The target is an acetolactate synthase from Roseobacteraceae, or possibly one domain of it: MLALTSPALAVDVPSGQPVELQEVLVDNLGTETWLRFRFIAPRIAREWGEIGFADAEPDMVHLCETLALPYIAEYGLKGEVIVISLADRATEFGVADPDATQFFEAYRPVDNTCIWEGL

The starting binder is a nanobody of 119 residues: QVQLQESGGGLVQPGGSLRLSCAASGFTLGDYYMYWVRQAPEKGLEWVSTIYTYGDDTYYKDSVKGRFTVSRDNAKNTLYLQMNSLKPEDAAQYYCATKDFQFEVLAYRGQGTQVTVSS

The two are predicted to dock like this:
């Protein structure tokens, strides 16, 4: 039974870039809990990558709706905000890494969609 | 201490031009990814443009590509958005913003400046 390798290989994003989940963090910020889905996306690298923010932004919405929401439901996580982050390499949360290229966006889930939190 | 102050909004006719400014104080603007976002009445926030640190890489939402140009003047610690060929759908409150990639949160947003497009 090899569906075990297909889910990781079947994760598609609109840009077609490879994306791998690094970790999921439950971050209690007092009045709200933020669920952080941190991904590695090597092709966003600023020096040689072909994926810029305009291409990555729809990817992050897609990951929120097709990966994060099902993950939250499957594992019974509770939180008000979903953060989708991309980095060109594995990074440690809370530690500055000026060599890394990073994008992130925050969303609020509404009826199986992710509404951009933005500001 | 940290402030972003947008200016340069106003009333223009369709096809007109405006240049928005975002003056930063309390931090060095050139060290951060800077964003322009906008909000039309009774609508959600919409990403408009991004300029990367350490270079002049710029990105635009498709609907403004070719008409809007983001830039910065590091000597004046100021971000600009040159808006040409303005359309009624561009009318909105425009904000500049920056993000903290270490903790994946919005670092700061200005109060905005209003752009109105009408004949």
């Amino acid at each position: 039974m090899l569906a075990l390798t297909s889910p990781a290989l079947a994760v598609d994003v609109p840009s077609g870039q490879p994306v791998e989940l690094q970790e999921v963090l439950v971050d209690n910020l007092g009045t709200e809990t933020w669920l952080r889905f941190r991904f590695i996306a090597p092709r966003i690298a600023r020096e040689w990558g072909e994926i810029g923010f305009a291409d990555a932004e729809p990817d992050m919405v897609h990951l929120c709706e097709t990966l994060a929401l099902p993950y939250i439901a499957e594992y019974g996580l509770k939180g008000e905000v979903i953060v989708i982050s991309l980095a060109d390499r594995a990074t440690e949360f809370g530690v500055a890494d000026p060599d890394a290229t990073q994008f992130f966006e925050a969303y609020r889930p509404v009826d199986n969609t992710c509404i951009w939190e933005g500001l | 201490q940290v402030q972003l102050q947008e200016s340069g909004g106003g009333l223009v006719q369709p096809g007109g031009s405006l240049r928005l400014s975002c003056a930063a104080s309390g931090f060095t603007l050139g060290d951060y990814y800077m964003y322009w976002v906008r909000q039309a009445p009774e609508k959600g926030l919409e990403w408009v443009s991004t300029i990367y640190t350490y270079g002049d890489d710029t990105y635009y939402k498709d609907s403004v590509k070719g008409r809007f140009t983001v830039s910065r003047d590091n000597a004046k610690n100021t971000l600009y958005l040159q808006m040409n060929s303005l359309k009624p759908e561009d009318a909105a409150q425009y904000y500049c913003a920056t993000k903290d990639f270490q903790f994946e949160v919005l670092a700061y947003r200005g109060q905005g400046t209003q752009v109105t497009v009408s004949s």

The site spans a set of target strands bearing Arg36, Arg38, Ser85, Gln102 to Glu105 and Trp116. Around them lie a helix carrying Phe53, the loop from Phe93 to Ala96, and the C-terminal Gly118 and Leu119. The nanobody lays CDR3 against the strands and loop, while CDR1, CDR2 and the framework cover the helix and tail. Both chains are numbered sequentially, without an antibody scheme. Every structure and every effect on binding here is computed rather than measured.

Round 1 makes D100R in CDR3, and the variant is predicted to bind more weakly than the start. Asp100 only grazes target Phe104, and with arginine the complex cannot be placed reliably. So little contact hardly explains the loss, though the aspartate may help shape the loop. The start remains the working design.

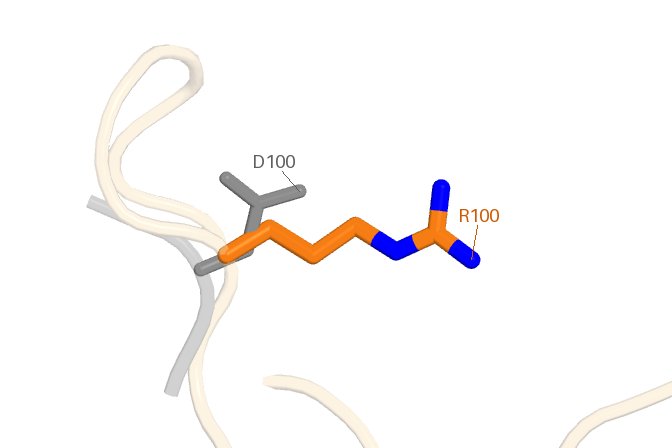
Close-up of D100R, with the old side chain gray and the new one orange; target residues, blue in these close-ups, are too distant to appear here. These views use one predicted model apiece and draw its polar contacts as dashes; the discussion ignores those that don't recur across predictions.

With Q102F, round 2 likely ranks far below the working design. Binder Gln102, in CDR3, lies along target Gly94, Val95 and Ala96 and hydrogen-bonds to the Gly94 backbone through both main chain and side chain. The variant has no dependable pose, but a phenyl ring cannot supply the side-chain bond, which plausibly contributes.

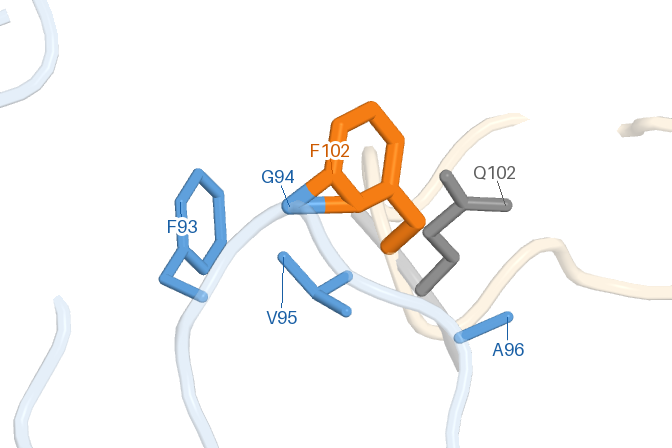
Q102F beside target Phe93, Gly94, Val95 and Ala96.

Round 3 pairs T50A in CDR2 with A97F at the base of CDR3, and in this model the nanobody appears to bind better. Ala50 gives up the threonine's faint contact with target Phe53, while Phe97 rests on target Gly118 where alanine just brushed Leu119. Binder Tyr52 loses its hydrogen bond to the Phe53 backbone. This round cannot separate the two substitutions, and both enter the working design.

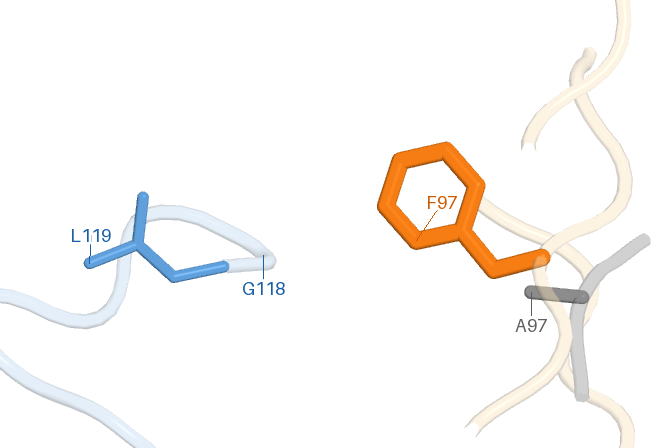
A97F with target Gly118 and Leu119.

In round 4, the computed verdict on Y54H with Y59F, both in CDR2, is essentially unchanged binding. His54 lets go of target Arg46. Phe59 keeps target Gly52 and Phe53 but not Ala54, and binder Leu45 picks up target Glu117. Either these contacts matter little or the changes offset one another. Both tyrosines stay.

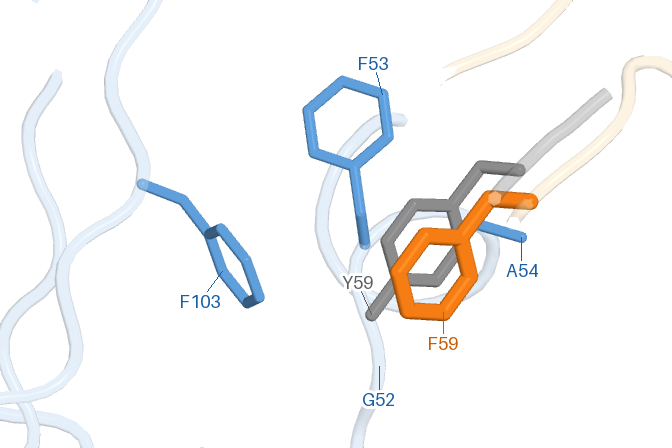
Y59F with target Gly52, Phe53, Ala54 and Phe103.

The round 5 variant, D100Q with E104G, is predicted to be a far weaker binder than the working design. Gln100 skims target Phe104 much as aspartate did. Glu104, also in CDR3, had a salt bridge to target Arg38, a hydrogen bond to Ser85 and a main-chain bond to Arg36, whereas glycine scarcely reaches Arg36. Binder Phe103 loses its own bond to Arg36 too. I suspect the missing glutamate, though the substitutions came together, and neither is kept.

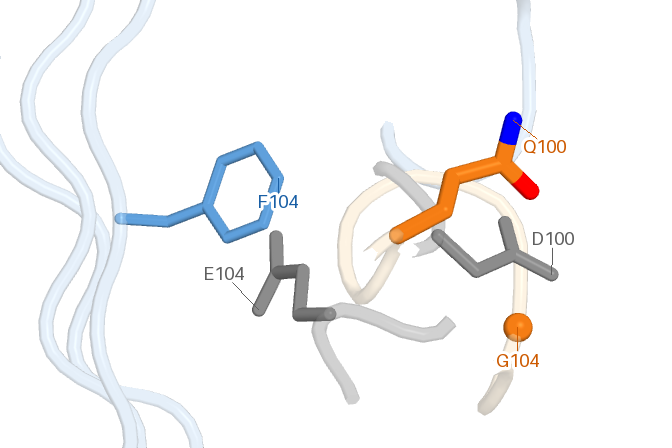
E104G and D100Q with target Phe104, the old binder laid onto the new pose.

With M34V in CDR1, round 6 likely ranks above the working design. Neither methionine nor valine makes steady contact with the target. Elsewhere, binder Tyr52 gains a hydrogen bond to the backbone of target Gln102, and binder Tyr59 leaves target Ala54. Position 34 usually points into the nanobody core, so valine may act indirectly by adjusting how the loops sit. It is carried forward.

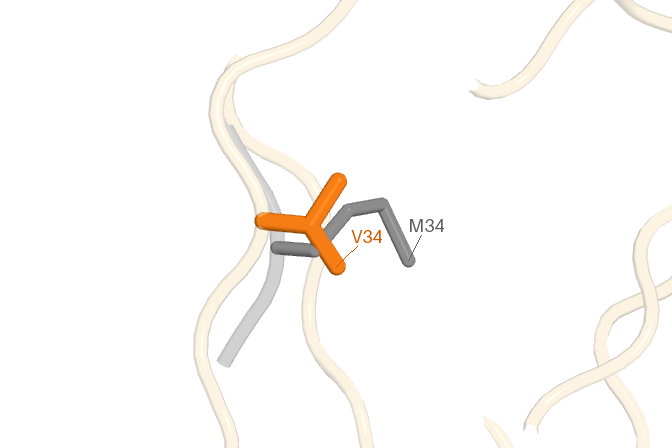
M34V, with no target residue near enough to draw.

Round 7 combines K99M and V105P in CDR3, which in this model leave the nanobody far worse at binding. Lys99 had formed a salt bridge with target Glu105 and a hydrogen bond to the Phe104 backbone, while Val105 lightly touched target Trp34, Arg36 and Phe104. No reliable pose emerges. Methionine removes the charge and proline constrains the main chain, so either could be responsible. Both are dropped.

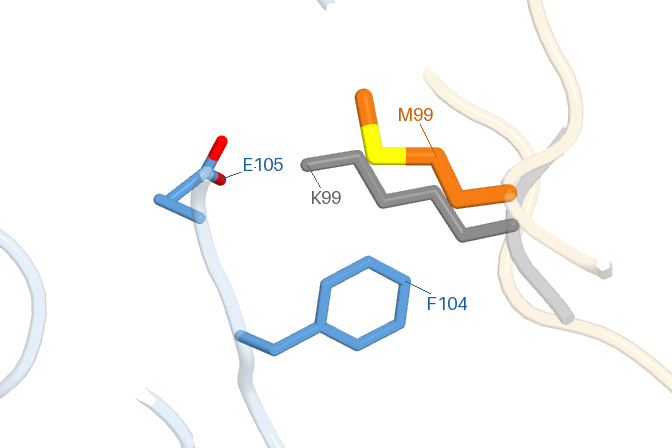
K99M with target Phe104 and Glu105, the variant laid onto the earlier design's pose.

The predicted verdict on Q102Y in round 8 is reduced binding. Tyrosine preserves the main-chain bond to target Gly94 and extends the packing to Asp97, but the glutamine's side-chain bond is gone. Binder Glu104 gains a salt bridge to target Arg36, while binder Tyr33 loses target Phe103. A larger surface apparently does not replace a well-placed amide, and Gln102 stays.

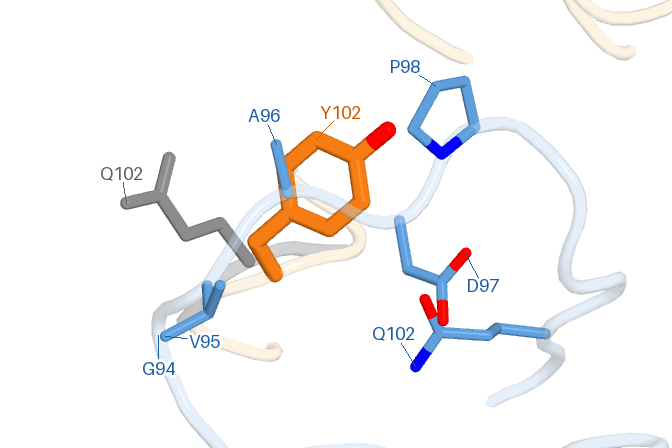
Q102Y with target Gly94 through Pro98 and target Gln102.

The D100P variant of round 9 is computed to be a far weaker binder. Proline makes the same marginal contact with target Phe104, but its neighbors suffer: binder Phe101 comes off Phe104, and binder Gln102 loses its side-chain bond to target Gly94. Proline lacks a backbone NH and restricts torsion, so it probably distorts this stretch of CDR3. It is set aside.

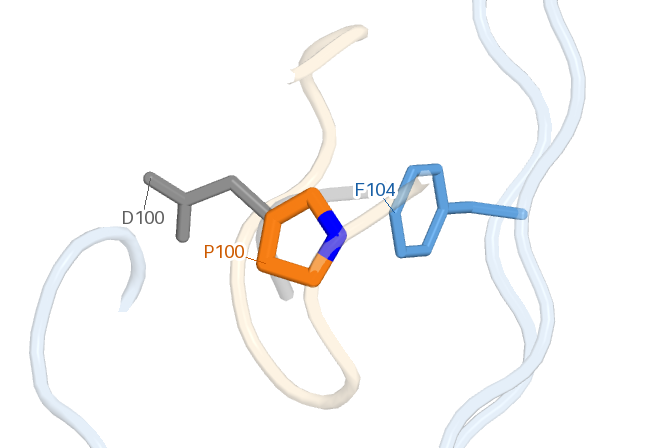
D100P next to target Phe104.

With E104R, round 10 likely falls far below the working design. The glutamate's bonds to target Arg36, Arg38 and Ser85 disappear, and arginine makes only glancing contact with Asp27, Leu29 and Arg36. The pose shifts, rearranging the contacts of binder Tyr33 and Tyr52. A positive charge facing two target arginines is presumably repelled, and Glu104 is retained.

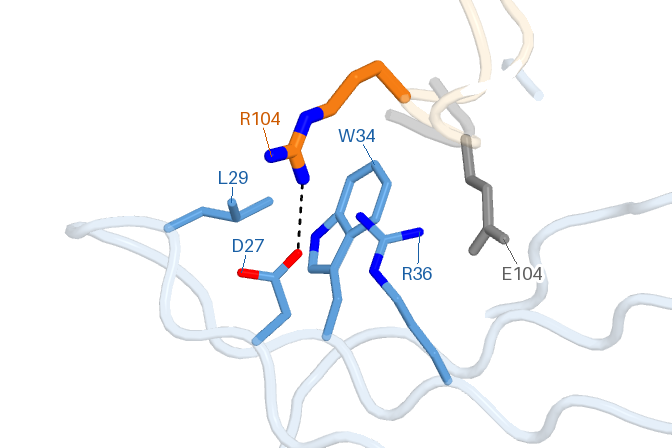
E104R with target Asp27, Leu29, Trp34 and Arg36, the old binder laid onto the new pose.

In round 11, L106W in CDR3 appears to leave the modelled nanobody far worse at binding. Leucine rested on target Leu119 alone. Tryptophan reaches Trp116 and Gly118 as well, and binder Arg109 now meets Leu119. The added contacts do not explain the loss, although the indole may crowd the target's tail. The working design keeps leucine.

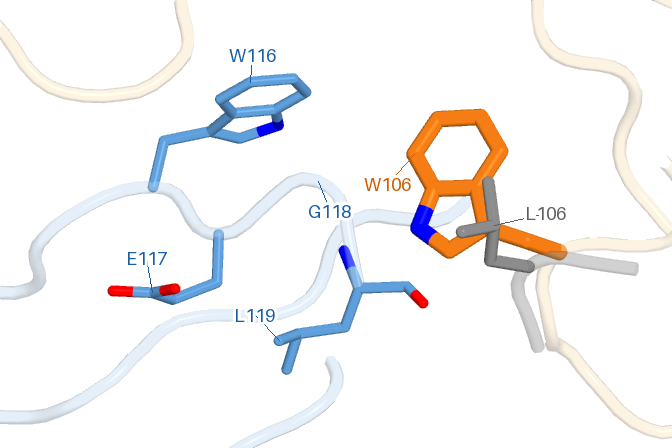
L106W with target Trp116, Glu117, Gly118 and Leu119.

Round 12 makes F97A, and the computed verdict is improved binding. The ring's contact with target Gly118 gives way to a light touch on Leu119. Binder Tyr35 now hydrogen-bonds to the Gly118 backbone, and framework Val37 and Leu45 close against Leu119, as though the tail has room to settle. Ala97 returns to the working design. This hints that T50A was the useful half of round 3, although it was never tried alone.

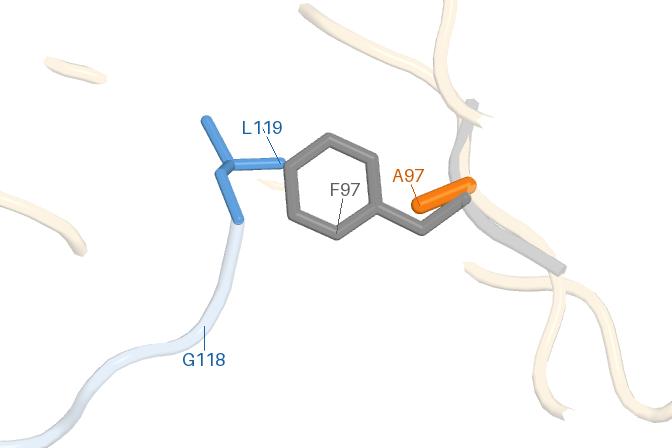
F97A with target Gly118 and Leu119.

The A97M variant in round 13 is predicted to bind more weakly than the working design. Methionine leans on target Gly118 as phenylalanine did, and the contacts just gained by binder Tyr35, Val37 and Leu45 all vanish. A flexible side chain thus seems to obstruct the tail much as an aromatic one does, which points to size. Alanine stays.

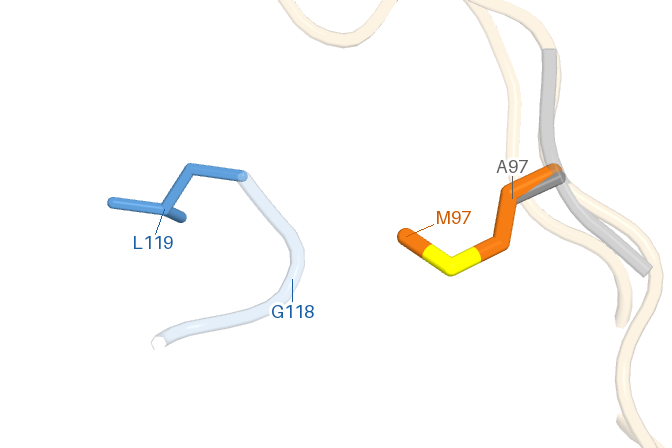
A97M with target Gly118 and Leu119.

With D100N, round 14 likely ranks below the working design. Asparagine grazes target Phe104 just as aspartate does, and binder Tyr54 trades target Pro98 for Arg46. The contacts offer no clear cause. Since the two side chains are nearly the same shape, the charge may matter, perhaps for holding CDR3 in position. Asp100 is kept.

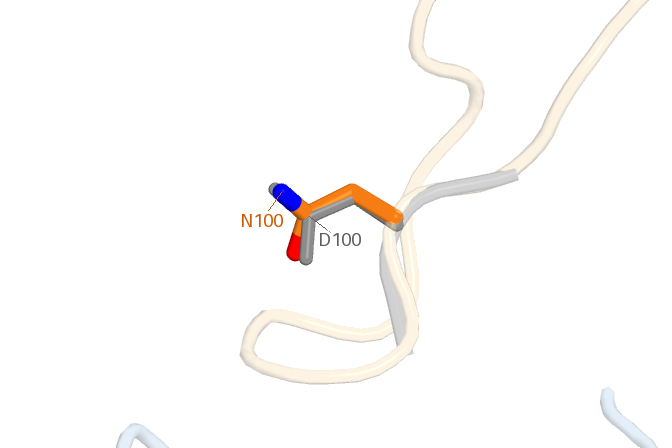
D100N, with no target residue near enough to draw.

Round 15 joins Y35F in CDR1 to Y59N in CDR2, and in this model binding appears far worse. Without its hydroxyl, residue 35 loses the bond to target Gly118, and it also leaves Trp116. Asn59 holds none of the tyrosine's contacts with target Gly52, Phe53 and Phe103. Binder Tyr33, Val37 and Trp47 lose packing too. Two patches weaken at once, so the blame cannot be divided, and neither substitution is kept.

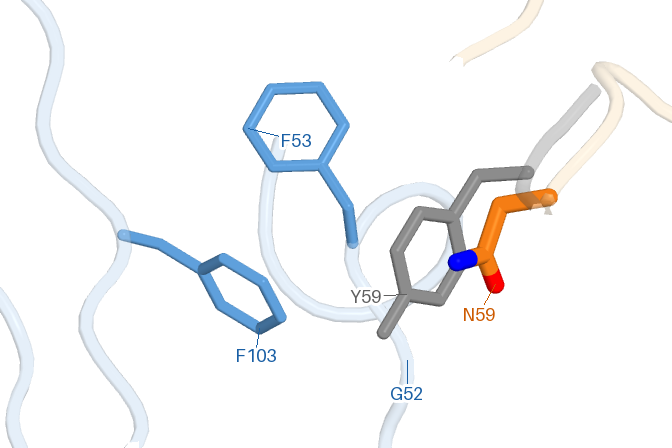
Y59N with target Gly52, Phe53 and Phe103.

For Q102Y with F103T in round 16, the predicted verdict is greatly reduced binding. Tyr102 again lacks the side-chain bond to target Gly94. Binder Phe103 had lain against target Phe93 and Gly94 with its backbone bonded to Arg36, and threonine only brushes these. Binder Tyr33, Tyr52 and Tyr59 lose contacts, though Glu104 gains some. The drop exceeds that for Q102Y alone, suggesting that the ring at 103 matters, although the working design has changed in between. Both are discarded.

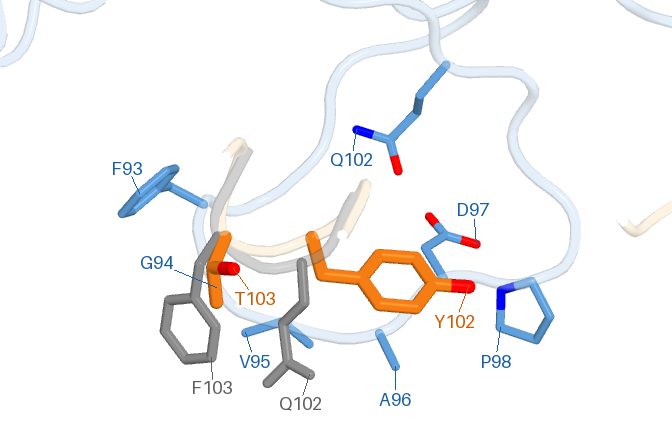
Q102Y and F103T with target Phe93 through Pro98 and target Gln102.

The F101Y variant of round 17 is expected to be a weaker binder than the working design. This CDR3 ring keeps its packing against target Gln102 and Phe104, adds target Phe103, and gains a hydrogen bond to the backbone of target Gln102. The contacts do not account for the result; perhaps burying the hydroxyl costs more than the bond repays. Phe101 stays.

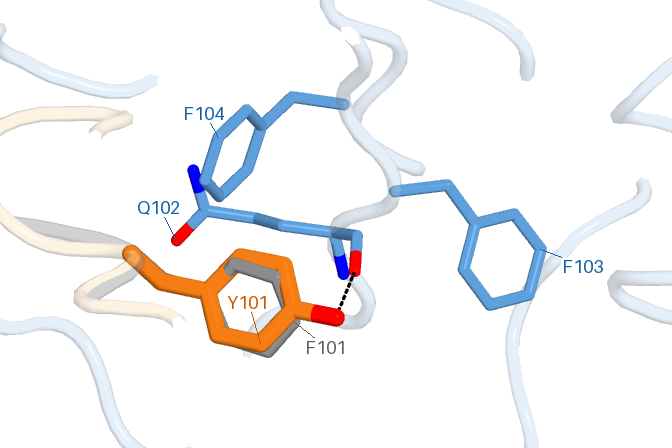
F101Y with target Gln102, Phe103 and Phe104.

With L106V, round 18 likely ranks above the working design. Valine gives up leucine's packing against target Leu119 and only skirts Phe104, Gly118 and Leu119. Binder Glu104 gains a salt bridge to target Arg36, while binder Tyr54 leaves target Pro98. Taken with the tryptophan result, this suggests that less bulk at 106 lets CDR3 and the tail fit together more easily. Valine is carried forward.

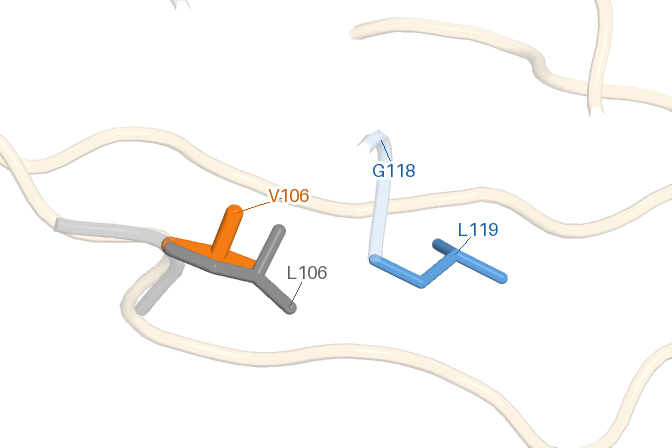
L106V with target Gly118 and Leu119.

The best design of the series carries M34V, T50A and L106V, and is predicted to bind far better than the start, with a confidently modelled interface: QVQLQESGGGLVQPGGSLRLSCAASGFTLGDYYVYWVRQAPEKGLEWVSAIYTYGDDTYYKDSVKGRFTVSRDNAKNTLYLQMNSLKPEDAAQYYCATKDFQFEVVAYRGQGTQVTVSS

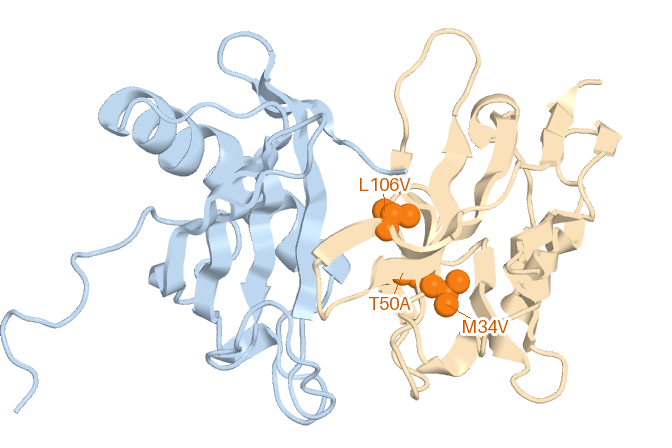
The whole final complex, with the target pale blue, the binder pale orange and the side chains that differ from the start as orange spheres.

The predictions favor a binder whose CDR3 matches the target's polar groups closely. It wants glutamate at 104 facing target Arg36, Arg38 and Ser85, and glutamine at 102 bonding to the backbone of target Gly94. Phenylalanine is preferred to tyrosine at 101, and aspartate at 100 outranks every replacement tried despite hardly touching the target. Paired substitutions give less direct support to lysine at 99 opposite target Glu105, phenylalanine at 103 against target Phe93, the Tyr35 hydroxyl at target Gly118, and an aromatic ring at 59 beside target Phe53.

Around the target's tail, the predictions favor leaving room: alanine at 97 and valine at 106, with the binder's framework packing against target Trp116 and Leu119. Valine at 34, and possibly alanine at 50, seem to help indirectly. The things to avoid are bulk at 97 or 106, an aromatic at 102, a positive charge at 104 and proline at 100. Against this target, added contacts often come with weaker predicted binding, so a side chain is best judged together with what it lets its neighbors do.